# Substitutions in an antibody Fv against ClpS

The target is the ATP-dependent Clp protease adapter protein ClpS.

Target sequence: MTRPTIPPGPPGAEGRTQTLERTETKKPRLWRVLLLNDDYTPMDYVVQVLEQFFRKTEQEAELIMLAVHHKGQGVAGVYTRDVAETKVAQVTAHAQREGHPLRVVAEPESEGE

Starting Fv, with heavy (HC) and light (LC) chains each numbered sequentially: VH: QVQLQESGPGLVKPSETLSLTCTVSGFSVDRANVHWVRQAPGKGLEWLGVIRAGGKTNYNTPFTSRLTISVDTSKNQFSLKLSSVTAADTAVYYCARLGKSEKPHWGQGTLVTVSS VL: EIVLTQSPDFQSVTPKEKVTITCRASQSVSLFLHWYQQKPDQSPKLLIKHTSELLSGIPSRFSGSGSGTDFTLTINSLEAEDAATYYCQQTKNGLYTFGQGTKLEIK

Folding the sequences together gives this model.
Amino acid sequence: MTRPTIPPGPPGAEGRTQTLERTETKKPRLWRVLLLNDDYTPMDYVVQVLEQFFRKTEQEAELIMLAVHHKGQGVAGVYTRDVAETKVAQVTAHAQREGHPLRVVAEPESEGE
Amino acid sequence: QVQLQESGPGLVKPSETLSLTCTVSGFSVDRANVHWVRQAPGKGLEWLGVIRAGGKTNYNTPFTSRLTISVDTSKNQFSLKLSSVTAADTAVYYCARLGKSEKPHWGQGTLVTVSS
Amino acid sequence: EIVLTQSPDFQSVTPKEKVTITCRASQSVSLFLHWYQQKPDQSPKLLIKHTSELLSGIPSRFSGSGSGTDFTLTINSLEAEDAATYYCQQTKNGLYTFGQGTKLEIK
Repeated sequence: MTRPTIPPGPPGAEGRTQTLERTETKKPRLWRVLLLNDDYTPMDYVVQVLEQFFRKTEQEAELIMLAVHHKGQGVAGVYTRDVAETKVAQVTAHAQREGHPLRVVAEPESEGE
Repeated sequence: QVQLQESGPGLVKPSETLSLTCTVSGFSVDRANVHWVRQAPGKGLEWLGVIRAGGKTNYNTPFTSRLTISVDTSKNQFSLKLSSVTAADTAVYYCARLGKSEKPHWGQGTLVTVSS
Repeated sequence: EIVLTQSPDFQSVTPKEKVTITCRASQSVSLFLHWYQQKPDQSPKLLIKHTSELLSGIPSRFSGSGSGTDFTLTINSLEAEDAATYYCQQTKNGLYTFGQGTKLEIK
């Protein structure tokens, strides 16, 4: 009496049956949020952003801010993609309201094996 | 080349509004942070405020009720207005671009005397 | 408001001697403490930014040190041209303040 539930993977050429794909779990790729150097955004504002939006201590924020200044960019944090994109949006909006042209981007981090 | 030049009347009567213009060149007016600083004769430097991108301003606390800093990007001009002046507002007034990674640029300053 | 207190207010110094000027902040300013030189009838000139970073073109006899609330400007071998008024400035939190100034004269 029991009809088999569809296992992962579809039967072949069935026209109306819904195809069930096997979902393979992949390790989620992490994304790093970068603050980019510019000639206008004050360095103390960069420290404020790091403390407020990325939960850095004052000392950690100073080090990252110096990396932004000297290396052109600094890693503010590493998150899942949706969190990283949210951080980018929040910081970008805050910078605009405060009158700073700070650029913030998210990019994939290299995967470890 | 970054340049800033203050201009305006050298004499203002008590209770009137002090109005200065800073004409600039050599940087992105719409993104720059331009500061106003003053120095009373024989006294130290006093920061008045800053205007940033989008016209966002931040004023030194004693001046929040009297000070207006603005920008006209089409004229490459920043303006300072200080209302209800007294003799205590007599000073040399500077506009300055205070960049984080560059040599700061100051105007030469203009003396404003508040006198009857 | 962050108050900066300089010491001394005035100093008369022999050429070639070492000069030390201190600046104390009423609360931490992190590394956001800067030193200006001003000569009569001139605009202020930045010497040192972020506590210890010497600007291009400033003589190496100038140095800065400190952290948090206590900062020092040092002139290791005073030259006659160094006679000026010196100001510390903080830029923490977007509300800037200057110290009251230190006038330096040559004996």

All structures and binding effects here come from computation rather than measurement.

## LC Phe32Asn

Would you expect LC Phe32Asn to destabilise the complex?

Prediction: Yes, it is likely much less stable. In the parent, the best design so far, LC Phe32 of CDR-L1 rests against the target's helical residues Met43, Asp44, Val47 and Met65. The candidate cannot be placed reliably, perhaps because a small polar amide covers this largely hydrophobic patch poorly.

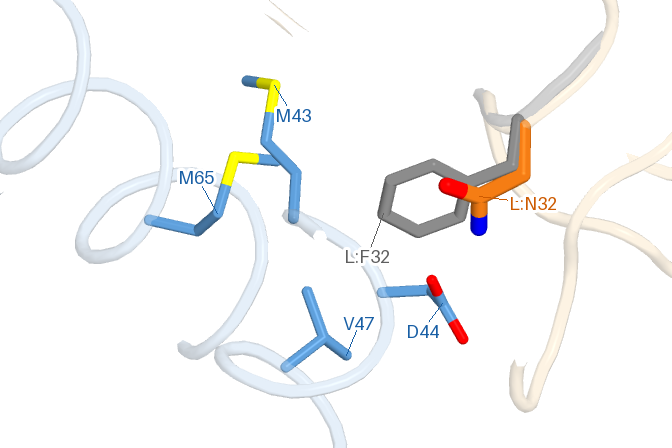
LC Phe32Asn laid onto the parent's pose, with the old side chain gray, the new one orange, and target Met43, Asp44, Val47 and Met65 blue. The close-ups each come from a single predicted structure, whose polar contacts are dashed; the text goes by what most predictions agree on, which may be fewer bonds.

## LC Phe32Trp

Does LC Phe32Trp help or harm binding?

Prediction: It harms it greatly. Tryptophan is still aromatic, yet no dependable binding arrangement emerges. Its larger ring system may not fit where phenylalanine meets target Met43 and Met65.

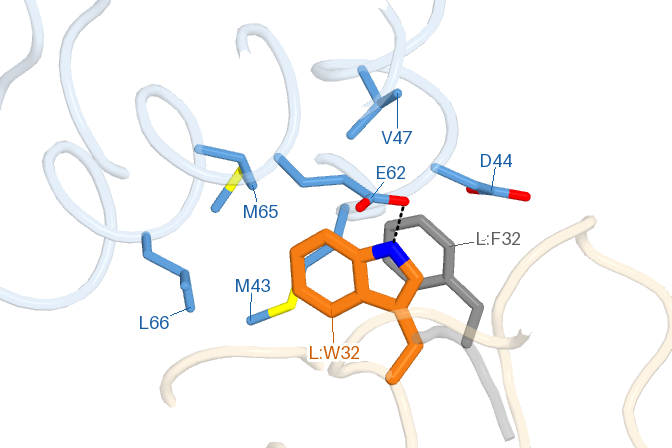
LC Phe32Trp with target Met43, Val47, Met65 and Leu66.

## HC Lys56Val

Should the HC Lys56Val candidate bind worse than the parent?

Prediction: No, it should bind far better. In CDR-H2, lysine lies against target Glu98, while valine contacts both Glu98 and Gly99. Elsewhere, LC Ser28 gains a hydrogen bond to target Glu58. The lysine forms no salt bridge, so a compact, less flexible side chain may fit this helix end at little cost. This candidate becomes the parent.

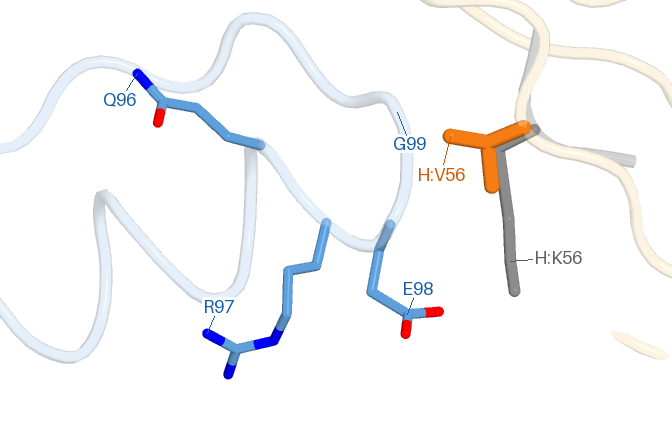
HC Lys56Val with target Gln96, Arg97, Glu98 and Gly99.

## HC Arg31Ile + HC Asn33Arg

In what direction, if any, would HC Arg31Ile + HC Asn33Arg move binding?

Prediction: Sharply downward. In the parent's CDR-H1, Arg31 leans on target Tyr40 and HC Asn33 hydrogen-bonds to that tyrosine's backbone. The candidate has no trustworthy placement. A long arginine may disrupt the backbone bond, but neither substitution can be blamed alone.

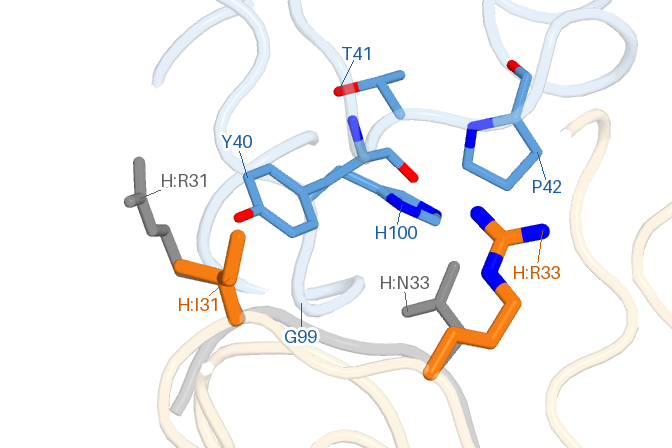
HC Arg31Ile + HC Asn33Arg laid onto the parent's pose, near target Tyr40, Thr41 and Pro42.

## LC Ser30Ala + LC Asn93Asp

What's the binding verdict on LC Ser30Ala + LC Asn93Asp?

Prediction: Unfavorable, with much weaker binding. Alanine touches target Glu58 and Glu62 but lacks the hydroxyl through which serine bonds to Glu62. In CDR-L3, residue 93 only grazes target Asp44 before and after, though its new negative charge may be repelled. HC Asn33 also loses its bond to target Tyr40. Either substitution could be responsible.

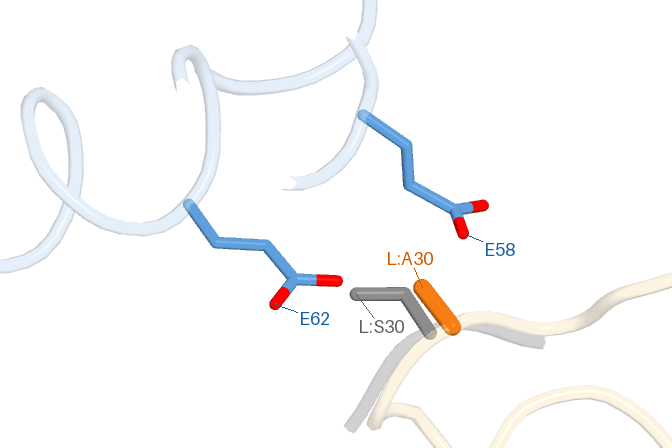
LC Ser30Ala with target Glu58 and Glu62.

## LC Phe32Tyr

Would you expect LC Phe32Tyr to destabilise the complex?

Prediction: Yes, the complex is likely destabilised. Tyrosine keeps target Met43, Asp44 and Met65 but loses Val47. LC Ser28 and Ser30 also let go of target Glu58, and HC Ser28 of target Tyr40. The added hydroxyl may nudge the ring and its loop out of position.

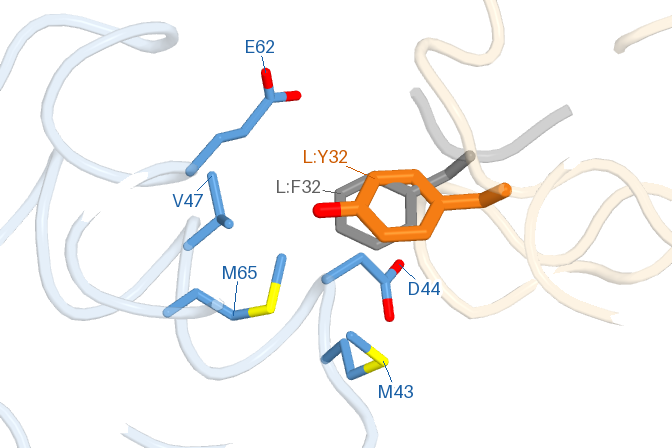
LC Phe32Tyr with target Met43, Asp44, Val47 and Met65.

## LC Phe32Val

Put plainly, does LC Phe32Val help or harm binding?

Prediction: It harms it severely. Valine only brushes target Asp44, giving up the ring's contacts with Met43, Val47 and Met65. Hydrophobic character seems insufficient without the reach to span this patch.

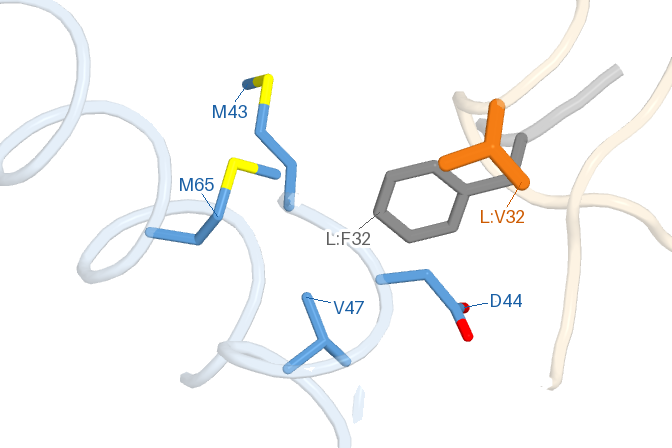
LC Phe32Val with target Met43, Asp44, Val47 and Met65.

## HC Arg52Phe + LC Lys92Asp

Should HC Arg52Phe + LC Lys92Asp bind worse than the parent?

Prediction: Yes, far worse. In the parent, HC Arg52 hydrogen-bonds to the backbone of target Glu98 and lies along Gly99 and His100, while LC Lys92 forms a salt bridge with target Glu51. The candidate's position is uncertain. Both substitutions remove positive charge near acidic target residues, a plausible cost that cannot be apportioned here.

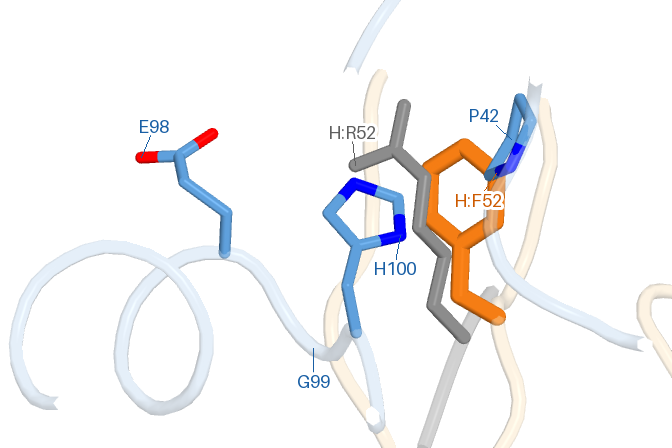
HC Arg52Phe laid onto the parent's pose, near target Glu98, Gly99 and His100.

## LC Lys92Ser

Which way, if any, would LC Lys92Ser move binding?

Prediction: Steeply downward. Short, neutral serine cannot replace the salt bridge from CDR-L3 to target Glu51, and no reliable complex emerges. As the only change, it suggests that lysine's charge, reach or both matter here.

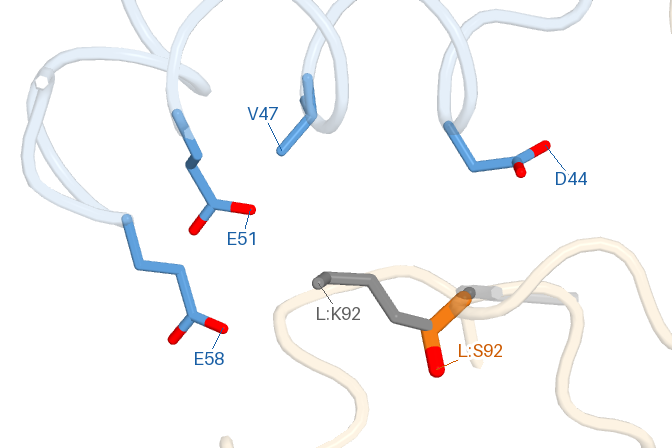
LC Lys92Ser laid onto the parent's pose, near target Asp44, Glu51 and Glu58.

## HC Arg31Asn

What's the binding verdict on HC Arg31Asn?

Prediction: Indifferent, with no real change. Asparagine rests on target Tyr40 as arginine does, although HC Ser28 loses its contact there. This position apparently needs neither length nor charge. The parent keeps arginine.

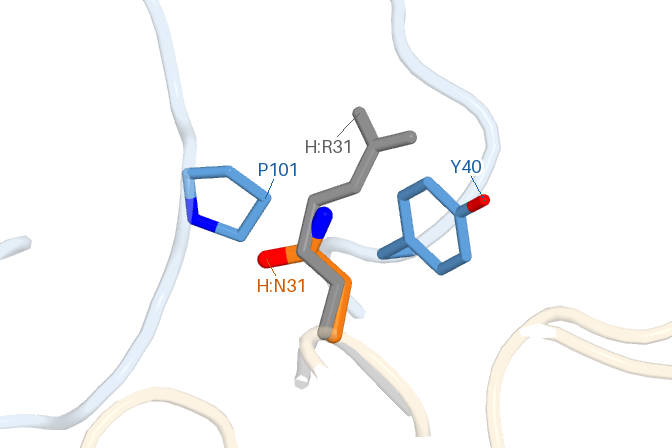
HC Arg31Asn with target Tyr40 and Pro101.

## HC Lys100Val + LC Phe32Val

Would you expect HC Lys100Val + LC Phe32Val to destabilise the complex?

Prediction: Yes, likely by a wide margin. In CDR-H3, Lys100 hydrogen-bonds to target Asn37 and the Asp38 backbone and touches Met43. Valine cannot make those bonds and sits against target Asp39 and Tyr40 instead. LC Val32 retains only target Asp44. New light-chain contacts appear elsewhere, while HC Arg52 loses its backbone bond. Since LC Phe32Val is very damaging alone, the cost of HC Lys100Val is unknown.

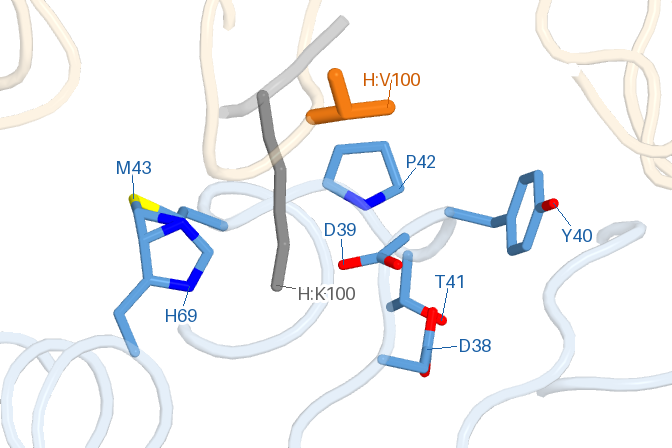
HC Lys100Val with target Asp38, Asp39, Tyr40 and Met43.

## LC Phe32Tyr + LC Gly94Asn

Does LC Phe32Tyr + LC Gly94Asn help or harm binding?

Prediction: It harms it. Tyrosine loses target Val47 and Met65, and CDR-L1 again releases target Glu58. In CDR-L3, glycine skims target Asp44, and asparagine adds only a faint touch on Pro42. HC Lys100 gains a backbone bond to target Asp39, but the outcome resembles that of tyrosine alone, with no sign of rescue.

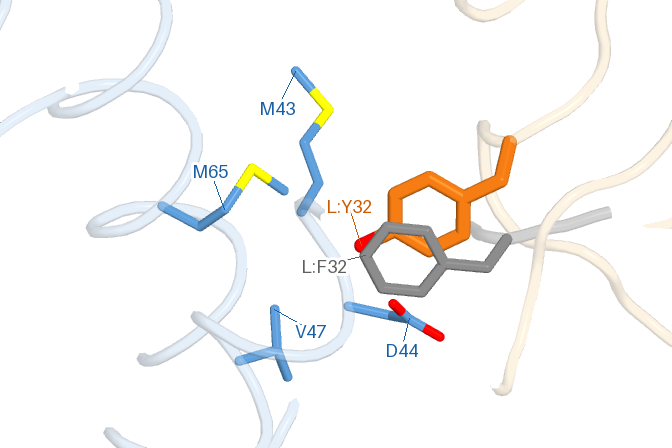
LC Phe32Tyr with target Met43, Asp44, Val47 and Met65.

## LC Ser28Arg + LC Leu31Val

Should LC Ser28Arg + LC Leu31Val bind worse than the parent?

Prediction: No, about the same. In CDR-L1, arginine turns serine's hydrogen bond with target Glu58 into a salt bridge, while valine scarcely reaches target Glu62 and Met65, where leucine rests. A gain and a loss may cancel, or both may be minor. Neither substitution is kept.

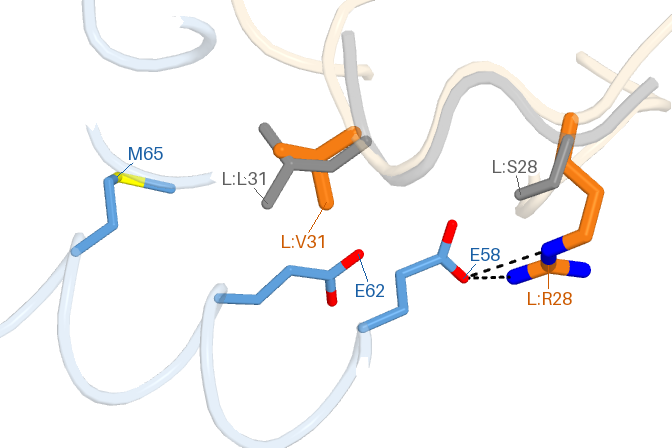
LC Ser28Arg + LC Leu31Val with target Glu58, Glu62 and Met65.

## HC Arg52Ser

In what direction, if any, would HC Arg52Ser move binding?

Prediction: Downward. Serine keeps the bond to the target's Glu98 backbone and adds one to Gly99, but loses His100. HC Ala53 also parts from target Gly99, whose backbone bonds to HC Gly54 instead. The new bonds apparently cannot make up for arginine's reach and charge.

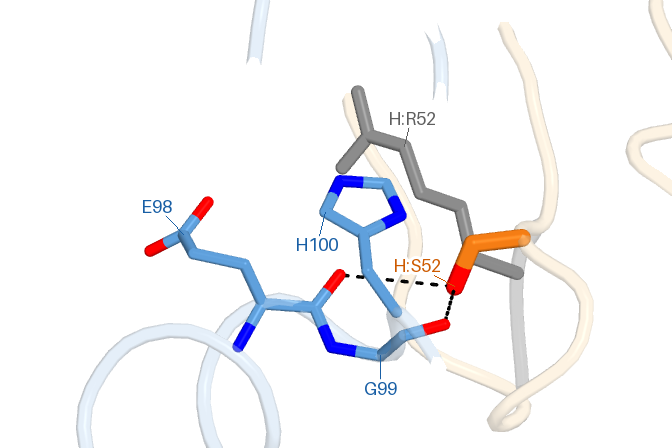
HC Arg52Ser with target Glu98, Gly99 and His100.

## LC Ser30Thr

What's the binding verdict on LC Ser30Thr?

Prediction: Indifferent, with binding essentially unchanged. Threonine stays against target Glu58 but drops serine's hydrogen bond to Glu62. LC Ser28 loses its bond to target Glu58, while HC Arg31 gains contact with target Pro101. These CDR-L1 hydrogen bonds therefore look dispensable here. The parent keeps serine.

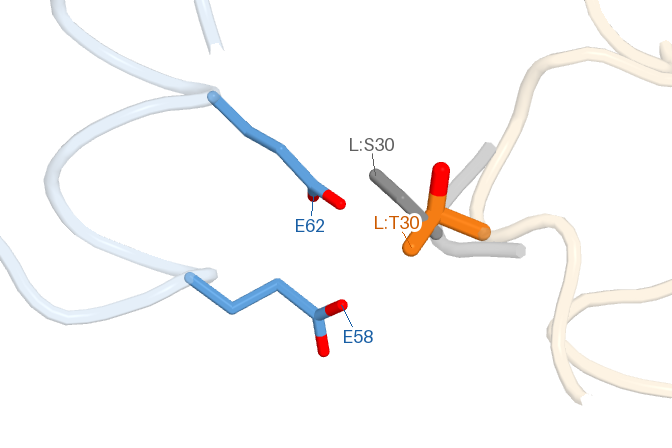
LC Ser30Thr with target Glu58 and Glu62.

## HC Val56Leu

Would you expect HC Val56Leu to destabilise the complex?

Prediction: Yes, likely severely. Leucine retains target Glu98 but loses Gly99. HC Arg52 also loses contact with that glycine, HC Ala53 loses its backbone bond to it, and LC Ser28 releases target Glu58. Like lysine, leucine is longer than valine and may keep CDR-H2 from seating as well.

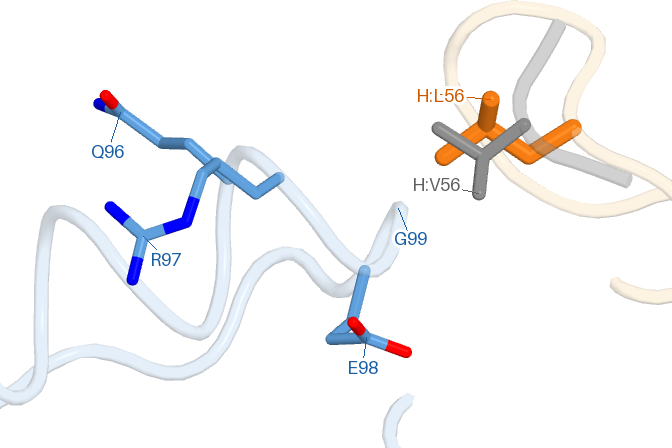
HC Val56Leu with target Gln96, Arg97, Glu98 and Gly99.

## HC Arg31Lys + HC Ala53Leu

Does HC Arg31Lys + HC Ala53Leu help or harm binding?

Prediction: It helps. Lysine preserves arginine's contact with target Tyr40, though HC Ser28 loses its own. In CDR-H2, leucine keeps alanine's backbone bond and contact with target Gly99 and extends to Pro101. Added hydrophobic contact with the proline ring is a plausible reason, but neither substitution is tested alone. This candidate becomes the parent.

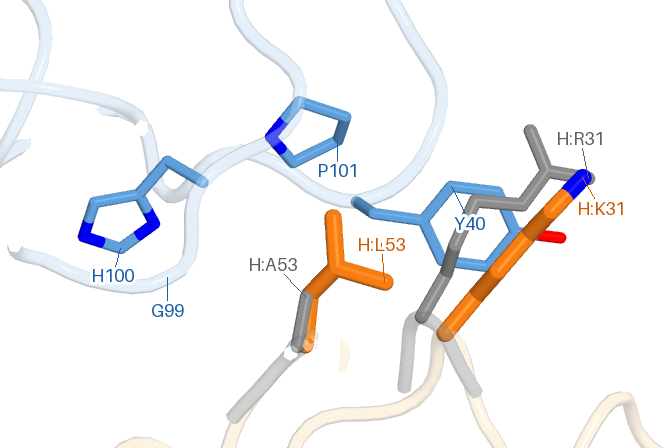
HC Arg31Lys + HC Ala53Leu with target Tyr40, Gly99, His100 and Pro101.

## LC Phe32Tyr in the new parent

Should the LC Phe32Tyr candidate bind worse than this new parent?

Prediction: Yes, worse. Tyrosine holds target Met43 and Asp44 but loses Val47 and Met65. CDR-L1 contacts with target Glu58 disappear, as does the LC Gly94 backbone bond to target Asp44. The heavy-chain changes do not seem to make the hydroxyl acceptable.

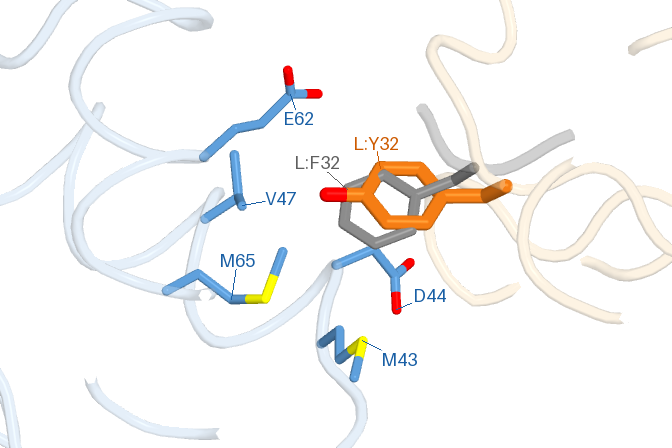
LC Phe32Tyr with target Met43, Asp44, Val47 and Met65.

## What ClpS wants from a binder

The best design carries HC Arg31Lys + HC Ala53Leu + HC Lys56Val. Its interface is modelled with confidence, and it is predicted to bind far better than the start.

Final sequence: VH: QVQLQESGPGLVKPSETLSLTCTVSGFSVDKANVHWVRQAPGKGLEWLGVIRLGGVTNYNTPFTSRLTISVDTSKNQFSLKLSSVTAADTAVYYCARLGKSEKPHWGQGTLVTVSS VL: EIVLTQSPDFQSVTPKEKVTITCRASQSVSLFLHWYQQKPDQSPKLLIKHTSELLSGIPSRFSGSGSGTDFTLTINSLEAEDAATYYCQQTKNGLYTFGQGTKLEIK

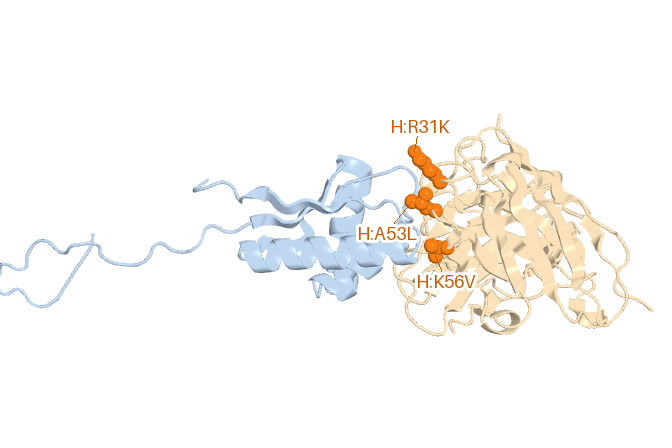
The final complex, with the target pale blue, the binder pale orange and side chains that differ from the start as orange spheres.

On the light chain, the predictions favor phenylalanine at LC 32 against target Met43, Val47 and Met65; the smaller, larger and more polar replacements tried all fare worse. They also favor LC Lys92, which pairs with target Glu51 or, in the final design, Glu58. LC 30 accepts serine or threonine.

Along the target's Glu98 to Pro101 stretch, they favor a long, positive arginine at HC 52, a compact valine at HC 56 and, when paired with HC Lys31, a hydrophobic leucine at HC 53. HC 31 tolerates several polar side chains against target Tyr40. The hydrogen bonds of HC Asn33 and HC Lys100 look worth preserving, although neither residue is changed alone.

The predictions argue against longer side chains at HC 56, against disturbing the LC Phe32 ring, and against removing the positive residues at HC 52 and LC 92. More tentatively, since the evidence comes from paired substitutions, they disfavor adding negative charge to CDR-L3 opposite this acidic surface.